# Side-chain swaps in an antibody Fv against an AsnC/Lrp domain protein

The target was the transcription regulator AsnC/Lrp ligand binding domain-containing protein from Thermococci.

Target sequence: MPLGIYILKTVPGKEKEVQKKLLEEFEFDEAYVVTGQFDIIAKIFVPLTRRGFEELKERIAELEGVKEVKYLEAIV

Starting Fv, with heavy (HC) and light (LC) chains each numbered sequentially: VH: QVQLVQSGAEVKKPGASVKVSCKASGYISTNYRMHWVRQAPGQGLEWMGETHQGIDSTTYNEKFKGKATMTRDTSTSTAYMELSSLRSEDTAVYYCTIQELGPEDKYYWGQGTLVTVSS VL: DIVMTQTPLSLSVTPGQPASISCRSSQSLLFFFAFFYAEWYLQKPGQSPKLLIYKLINRYSGVPDRFSGSGSGTGFTLKISRVEAEDVGVYYCFQKFNGKGTFGGGTKLEIK

The predicted pose of the binder on its target:
Amino acid sequence: MPLGIYILKTVPGKEKEVQKKLLEEFEFDEAYVVTGQFDIIAKIFVPLTRRGFEELKERIAELEGVKEVKYLEAIV
Amino acid sequence: QVQLVQSGAEVKKPGASVKVSCKASGYISTNYRMHWVRQAPGQGLEWMGETHQGIDSTTYNEKFKGKATMTRDTSTSTAYMELSSLRSEDTAVYYCTIQELGPEDKYYWGQGTLVTVSS
Amino acid sequence: DIVMTQTPLSLSVTPGQPASISCRSSQSLLFFFAFFYAEWYLQKPGQSPKLLIYKLINRYSGVPDRFSGSGSGTGFTLKISRVEAEDVGVYYCFQKFNGKGTFGGGTKLEIK
Repeated sequence: MPLGIYILKTVPGKEKEVQKKLLEEFEFDEAYVVTGQFDIIAKIFVPLTRRGFEELKERIAELEGVKEVKYLEAIV
Repeated sequence: QVQLVQSGAEVKKPGASVKVSCKASGYISTNYRMHWVRQAPGQGLEWMGETHQGIDSTTYNEKFKGKATMTRDTSTSTAYMELSSLRSEDTAVYYCTIQELGPEDKYYWGQGTLVTVSS
Repeated sequence: DIVMTQTPLSLSVTPGQPASISCRSSQSLLFFFAFFYAEWYLQKPGQSPKLLIYKLINRYSGVPDRFSGSGSGTGFTLKISRVEAEDVGVYYCFQKFNGKGTFGGGTKLEIK
């Protein structure tokens, strides 16, 4: 199953709300609020192409409380 | 290996409430979603709601908001679905199911619990 | 808000012949993630539903390879390449949209 990895920056104080939407509305397998350069790291296993994962990134970027999202392609 | 065991059949009068239990035997990871599904006699499957283990959150089908309450007792690994203000149309088999998430999802279904609502 | 239309309502098939069952969602504009959460179930008389296909195309463990799932646009389809007697029962599609699930109305499969 193809794996998508996403890292997000959120509006301060919106981390848990965004985490909840990723897990519940987007059906992410894992989503963690983290410290450091970004606020959330999340993983999803779905049968998408690379283009599909880019489209998913754009949909995540539209969530209220999301300032930035990056898609990291899993090589293995 | 993992089995979902539900409580036994119940007969209730209109206006009463019922609480169906669902207990997992064996190991399930912490990364899962539980669903409740009902099926009236001779009818199709109807999704009632979902609880997410990791964030302690519940999403209800709008039809069941205010009528169904889904809870969990983590000390006994038992989930509950309670229906209030029962009516005859609530007569159904109620199923619990678990979707264990990962690279390959694993699905488990309970045996179902018949709830009969009659005067 | 989501309506799932499942067709046909019933299907009578000669053993060894193919069968096809379809579901269509009323919410086509936002359906992208719904297709990747699409599932197919078979319920035999007196039994709990059993998963056949999850995440649109993936056969569940122990499901014969004569079952396949696909989707495009607003709909998704279950195909059985050669129907066998053990395939009798009621088939249901299921999808999620914005975290809320919906089952199709079911398709009864019978043997001629």

All structures and binding outcomes here were predicted by computation, and none was measured.

## 1. HC P103W + LC I57Y + LC K96Y

In the starting design, HC Pro103 rested on target Phe45, LC Ile57 lay against target Pro47, and LC Lys96 formed a salt bridge with target Glu27. Under these swaps, predicted affinity moved sharply downward. The variant could not be placed reliably. Crowding by the aromatic rings or loss of the charge pair may have been responsible.

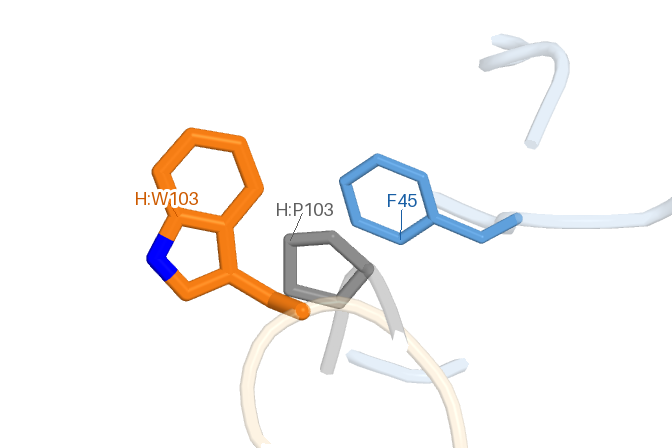
HC P103W near target Phe45, overlaid on the earlier pose, with the old side chain gray, the new one orange and the target blue. Only one of the repeated predictions is pictured each time, with dashes for its possible hydrogen bonds; only those that persist from model to model count as bonds in the text.

## 2. HC L101F + LC K96H

HC Leu101 touched target Asp29, while LC Lys96 paired with target Glu27. Here the swaps lowered predicted binding. No dependable binding geometry emerged. Histidine, shorter and mostly neutral, would probably replace lysine poorly beside a carboxylate, though the phenylalanine may also have contributed.

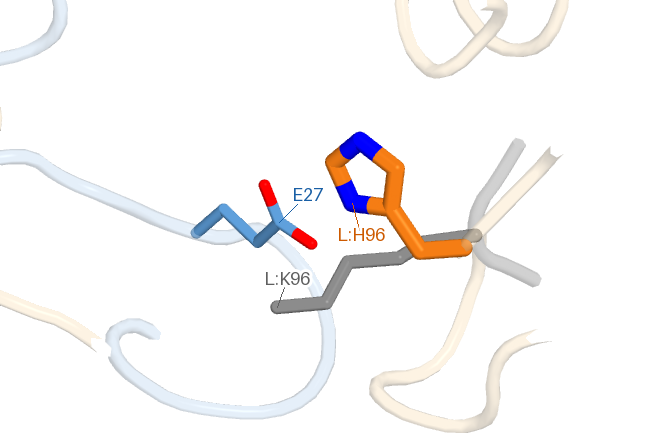
LC K96H beside target Glu27.

## 3. HC P103E + LC L30D

HC Pro103 sat against target Phe45, and LC Leu30 had no lasting contact. As a result of the swaps, predicted affinity increased, and this variant became the current lead.

HC Glu103 stayed on target Phe45 and hydrogen-bonded to the backbone of target Met1. LC Asp30 formed a salt bridge with target Arg59, and nearby LC Phe32 settled against target Glu55 and Leu56. Either new polar interaction could have helped.

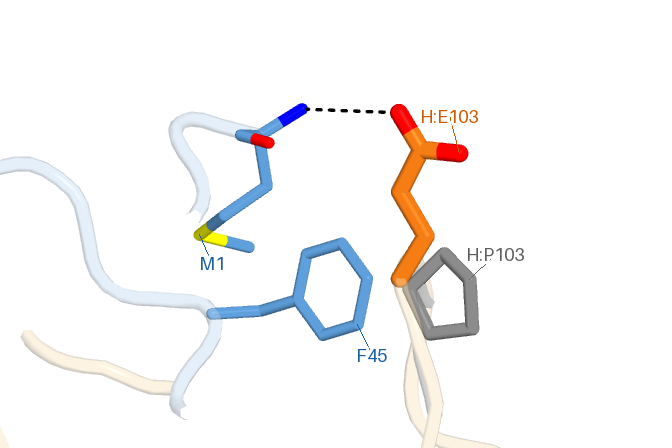
HC P103E with target Met1 and Phe45.

## 4. HC L101G + LC D30L

HC Leu101 lay against target Asp29, and LC Asp30 paired with target Arg59. Under these swaps, modelled affinity hardly moved, so the current lead stayed.

HC Gly101 only grazed target Asp29, and the bridge to target Arg59 disappeared. LC Lys55 gained a bridge to target Asp29, while HC Asn31 moved its hydrogen bond to target Tyr32. Neither replaced side chain seemed essential, although the new contacts may have compensated.

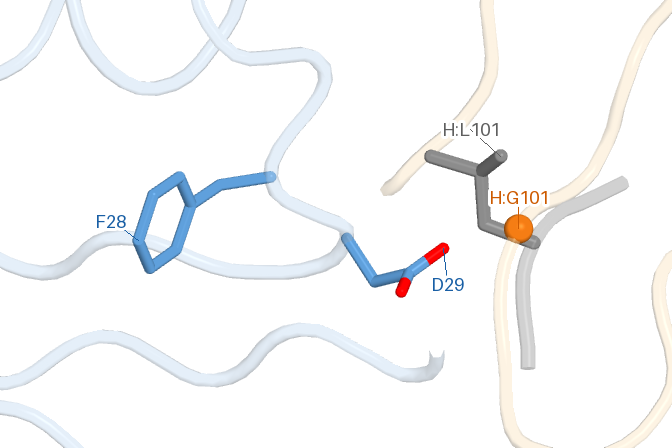
HC L101G near target Phe28 and Asp29.

## 5. LC F36D + LC G99H

LC Phe36 covered target Val46 and Leu48, whereas LC Gly99 just brushed target Glu24 and Glu25. Here the pair greatly lowered predicted binding. The modelled complex was too uncertain to interpret. A carboxylate facing hydrophobic residues would shed water without gaining a partner, a plausible cost that could not be separated from the histidine's effect.

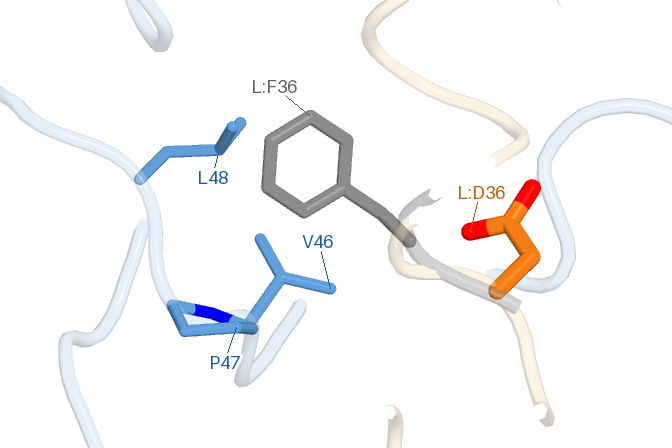
LC F36D with target Val46, Pro47 and Leu48.

## 6. HC R33S + HC L101P

HC Arg33 formed a salt bridge with target Glu27 and hydrogen-bonded to the target backbone at Leu23 and Phe28. HC Leu101 touched target Asp29. As a result of the swaps, computed affinity decreased.

HC Ser33 made no stable contact, HC Pro101 still met target Asp29, and HC Ser57 gained packing against target Lys20. Losing arginine was the likelier cause, since serine has neither its reach nor its charge.

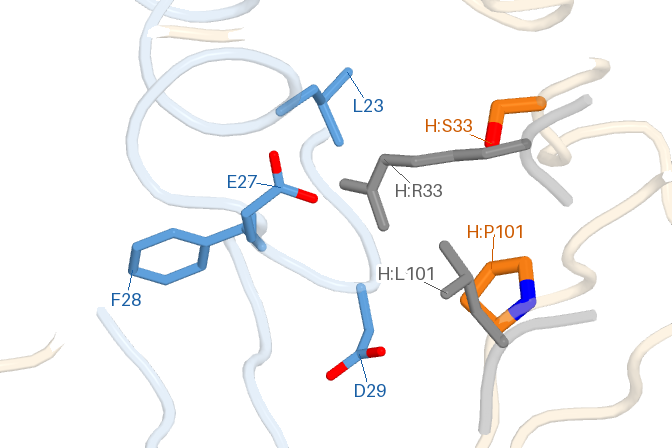
HC R33S + HC L101P with target Leu23, Glu27, Phe28 and Asp29.

## 7. LC D30Q + LC Y37N

LC Asp30 paired with target Arg59. LC Tyr37 leaned on target Glu27 and hydrogen-bonded to the backbone of target Phe26. Under these swaps, predicted affinity moved downward.

Both polar links vanished, though LC Asn37 still touched target Glu27. LC Phe32 lost target Leu48, Glu55 and Leu56, which LC Phe33 only partly took over. A small polar residue at LC position 37 may have supported this loop's packing less well.

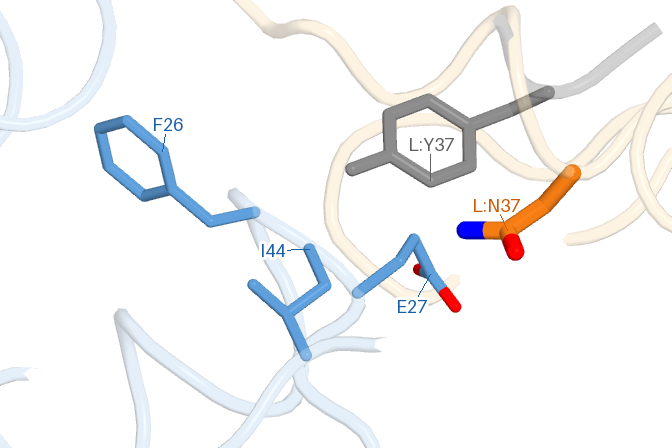
LC Y37N with target Phe26, Glu27 and Ile44.

## 8. LC D30E + LC Y37L

Again, LC Asp30 had engaged target Arg59, and LC Tyr37 target Phe26 and Glu27. Here the swaps kept predicted binding about steady and were not carried forward.

LC Glu30 scarcely reached target Arg59. LC Leu37 retained target Glu27 without the backbone hydrogen bond. LC Phe33 gained target Ile44, Val46 and Leu48, while LC Phe32 and Phe36 shed some contacts. Compared with variant 7, this suggested that hydrophobic bulk at LC position 37 mattered more than the hydroxyl.

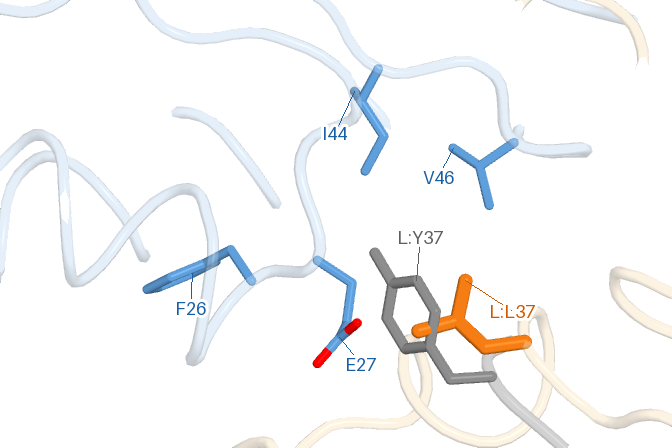
LC Y37L with target Phe26, Glu27, Ile44 and Val46.

## 9. HC N31H + HC I55V + LC K55D

HC Asn31 bonded to the backbone of target Asp29, and HC Ile55 lay along the target helix at Gln19, Lys20, Leu23 and Glu24. LC Lys55 touched target Met1 and Pro47 and bonded to the backbone of target Phe45. As a result of the swaps, predicted affinity decreased steeply.

No trustworthy pose was obtained. The charge reversal was a reasonable suspect, because aspartate cannot donate a hydrogen bond to a backbone carbonyl and might repel target Asp29.

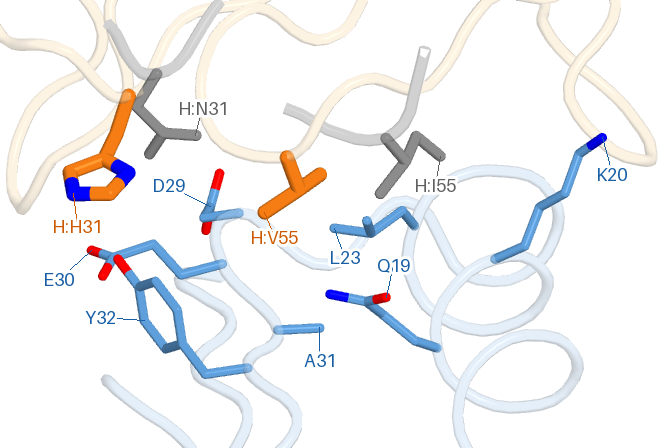
HC I55V + HC N31H near target Gln19, Lys20, Leu23 and Asp29 through Tyr32.

## 10. HC S57I + HC L101V

HC Ser57 hydrogen-bonded to target Lys20 and Glu24, and HC Leu101 contacted target Asp29. Under these swaps, predicted affinity moved far downward. The variant's placement was unresolved. Replacing a small hydroxyl with a branched hydrocarbon beside charged helix residues was probably costly, but the valine could not be ruled out.

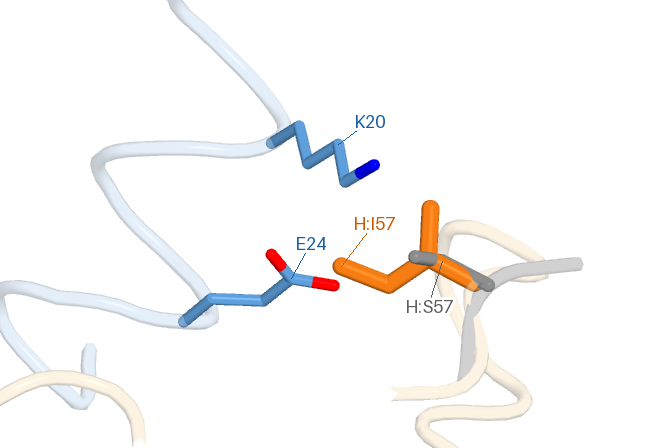
HC S57I overlaid on the earlier pose, with target Lys20 and Glu24.

## 11. LC F36Y + LC K96T

LC Phe36 rested on target Val46 and Leu48, and LC Lys96 bridged to target Glu27. Here the swaps lowered modelled binding by a wide margin.

LC Tyr36 covered target Val46, Pro47 and Leu48, but LC Thr96 offered target Glu27 only a hydrogen bond. LC Phe32 also left target Arg59. With the ring at LC position 36 still packed, the missing positive charge seemed the better explanation.

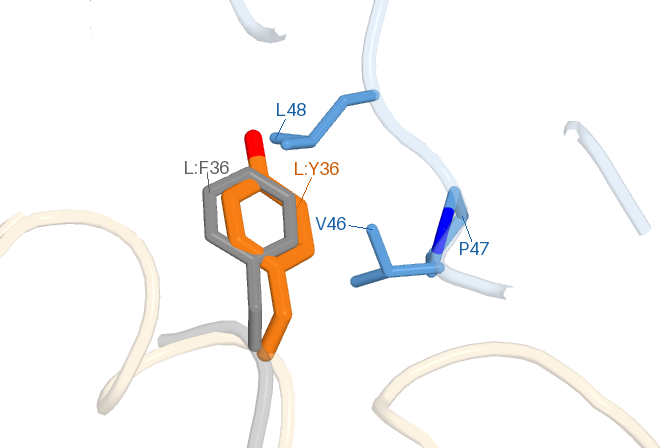
LC F36Y with target Val46, Pro47 and Leu48.

## 12. HC N31R + LC F36N

HC Asn31 bonded to the target backbone at Asp29, and LC Phe36 met target Val46 and Leu48. As a result of the swaps, expected affinity decreased.

HC Arg31 lay against target Glu30 instead, and LC Asn36 had no consistent partner. Uncovering the hydrophobic loop and giving up the backbone bond could both have hurt.

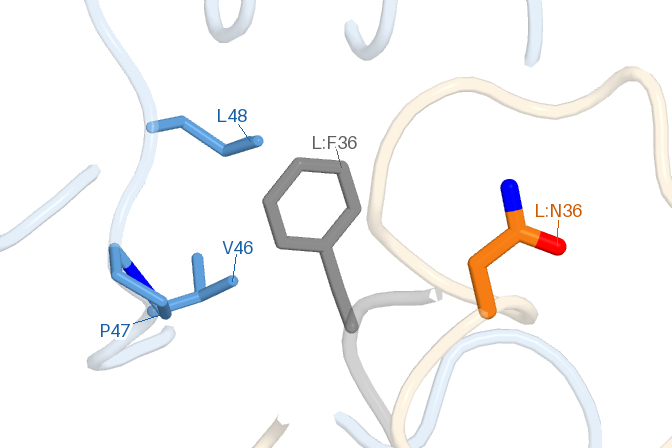
LC F36N near target Val46, Pro47 and Leu48.

## 13. HC D105M + LC Y37F + LC N98K

HC Asp105 sat near the similarly charged target Asp29. LC Tyr37 bonded to the backbone of target Phe26 and touched target Glu27, while LC Asn98 grazed target Glu25. Under these swaps, predicted affinity moved upward, making this variant the current lead.

LC Phe37 contacted target Glu27, Ile44 and Val46. HC Met105 had no regular partner, and LC Lys98 remained marginal. LC Lys55 gained a salt bridge to target Asp29, and the LC Asp30 backbone bonded to target Arg59. Relieved repulsion and better hydrophobic packing were both plausible contributors.

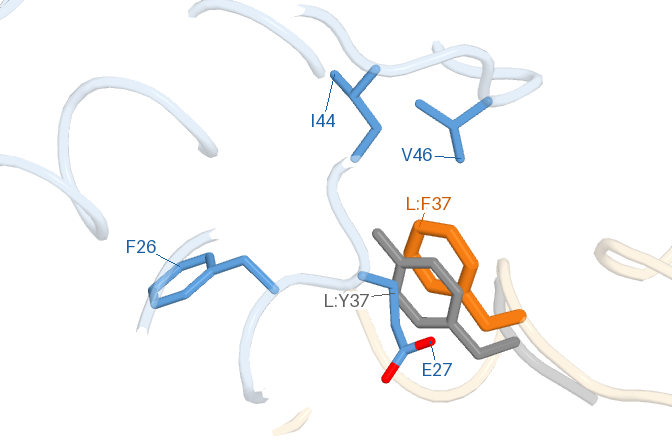
LC Y37F with target Phe26, Glu27, Ile44 and Val46.

## 14. HC E103S + LC G99F

HC Glu103 lay on target Phe45, and LC Gly99 skimmed target Glu24 and Glu25. Here the swaps lowered predicted binding.

HC Ser103 hardly reached target Phe45, while LC Phe99 pressed against both target glutamates. An aromatic ring beside acidic groups was probably poor compensation for the lost packing.

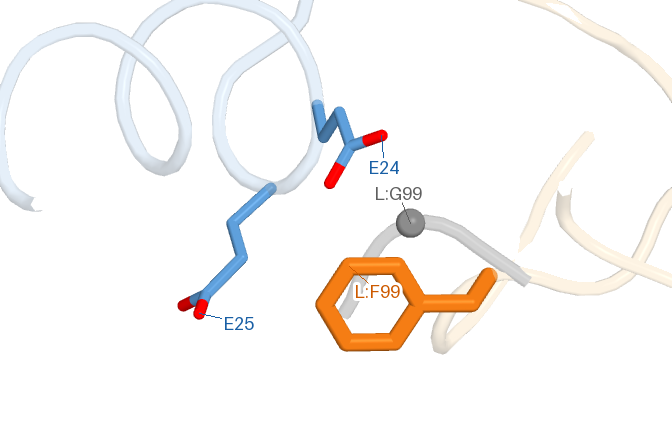
LC G99F beside target Glu24 and Glu25.

## 15. LC F31H + LC F35L

Neither LC Phe31 nor LC Phe35 touched the target consistently. As a result of the swaps, predicted affinity increased, and this variant became the current lead.

The new side chains made no steady contact either. Elsewhere, HC Leu101 regained target Asp29, and HC Glu103 recovered its bond to the backbone of target Met1. Contacts at the swapped positions did not explain the gain.

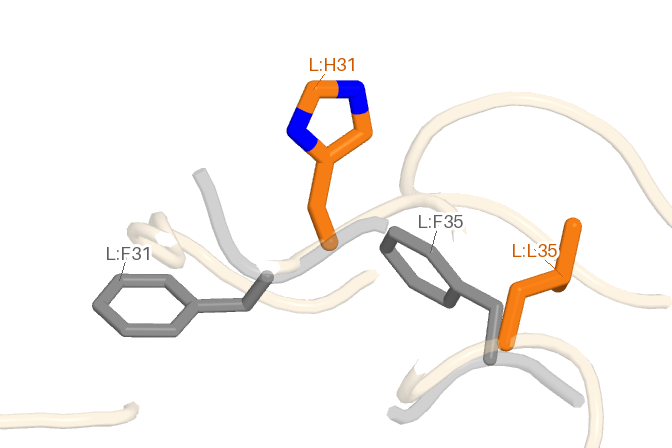
LC F31H + LC F35L, with no target residue near enough to draw.

## 16. HC G54Q + LC F36Y

HC Gly54 had no stable contact, and LC Phe36 covered target Pro47 and Leu48. Under these swaps, computed affinity was essentially unmoved, and the current lead stayed.

HC Gln54 reached target Leu23, Glu30 and Tyr32 and bonded to the backbone of target Ala31. However, HC Asn31 and Gly102 lost their bonds to target Asp29, perhaps cancelling the benefit. LC Tyr36 added target Val46 and appeared tolerated, further implicating LC K96T in variant 11.

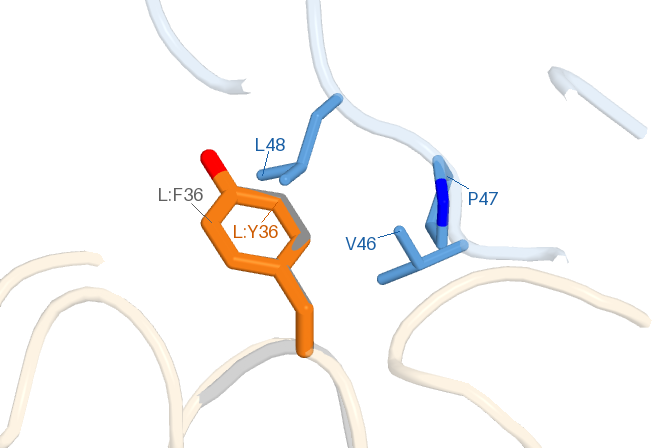
LC F36Y beside target Val46, Pro47 and Leu48.

## 17. HC H52R + HC G54Q

HC His52 touched target Leu23, while HC Gly54 lacked a partner. Here the swaps kept predicted binding roughly steady and were not retained.

Both new residues met target Leu23. HC Arg52 also formed a salt bridge with target Glu24, and HC Gln54 bonded to the backbone of target Ala31. Possibly offsetting this, HC Ile55 lost target Glu24, HC Gly102 lost target Asp29, and HC Glu50 approached the like-charged target Glu27.

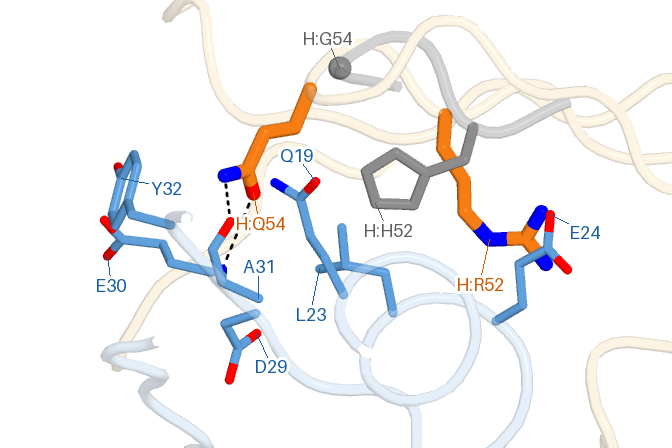
HC G54Q + HC H52R near target Gln19, Leu23, Glu24 and Asp29 through Tyr32.

## 18. HC T58H + HC T59F + LC F33L

HC Thr58 and Thr59 only brushed target Glu24, whereas LC Phe33 nestled against target Phe26 and Leu56. As a result of the swaps, predicted affinity decreased.

Neither HC replacement made substantial contact. LC Leu33 kept target Phe26 but lost target Leu56, suggesting that the larger ring spanned this patch better, although its effect was not isolated.

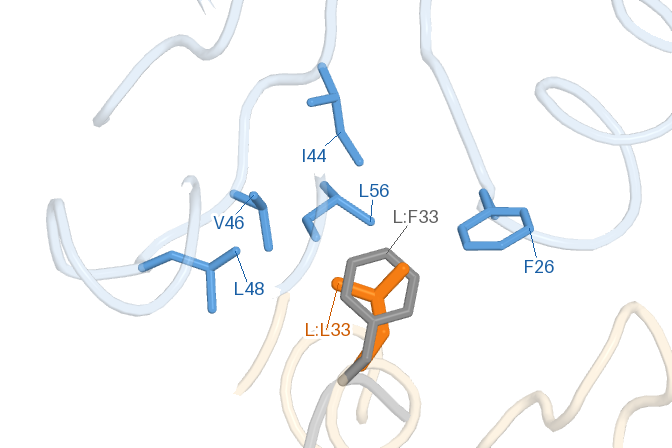
LC F33L with target Phe26, Ile44, Val46, Leu48 and Leu56.

## Final design and what the predictions favored

Variant 15 was best overall, with predicted binding far better than at the start. It carried HC P103E + HC D105M + LC L30D + LC F31H + LC F35L + LC Y37F + LC N98K.

Final sequence: VH: QVQLVQSGAEVKKPGASVKVSCKASGYISTNYRMHWVRQAPGQGLEWMGETHQGIDSTTYNEKFKGKATMTRDTSTSTAYMELSSLRSEDTAVYYCTIQELGEEMKYYWGQGTLVTVSS VL: DIVMTQTPLSLSVTPGQPASISCRSSQSLDHFFALFFAEWYLQKPGQSPKLLIYKLINRYSGVPDRFSGSGSGTGFTLKISRVEAEDVGVYYCFQKFKGKGTFGGGTKLEIK

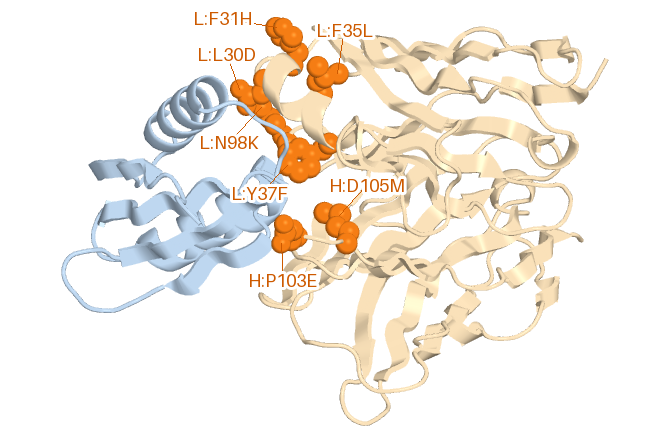
The final complex, with the target pale blue, the binder pale orange and side chains differing from the start as orange spheres.

Because swaps always came in groups, preferences at single positions remained inferences. The predictions favored positive charge around the target's acidic loop and adjoining strand: HC Arg33 and LC Lys96 at target Glu27, and LC Lys55 at the target Phe45 backbone, near target Asp29. A neutral residue seemed preferable to an acid at HC position 105.

They also favored hydrophobic bulk from LC Phe33, Phe36 and Phe37 over target Phe26, Ile44, Val46 through Leu48, and Leu56. Along the target helix, the best design kept hydrophobic HC Ile55 and small, hydrogen-bonding HC Ser57, while HC Glu103 reached both target Phe45 and the Met1 backbone.

The predictions argued against removing those positive charges, placing small polar residues at LC positions 36 and 37, and adding bulk at HC position 57 or LC position 99. New contacts brought no predicted benefit when they came at the expense of hydrogen bonds already made to target Asp29.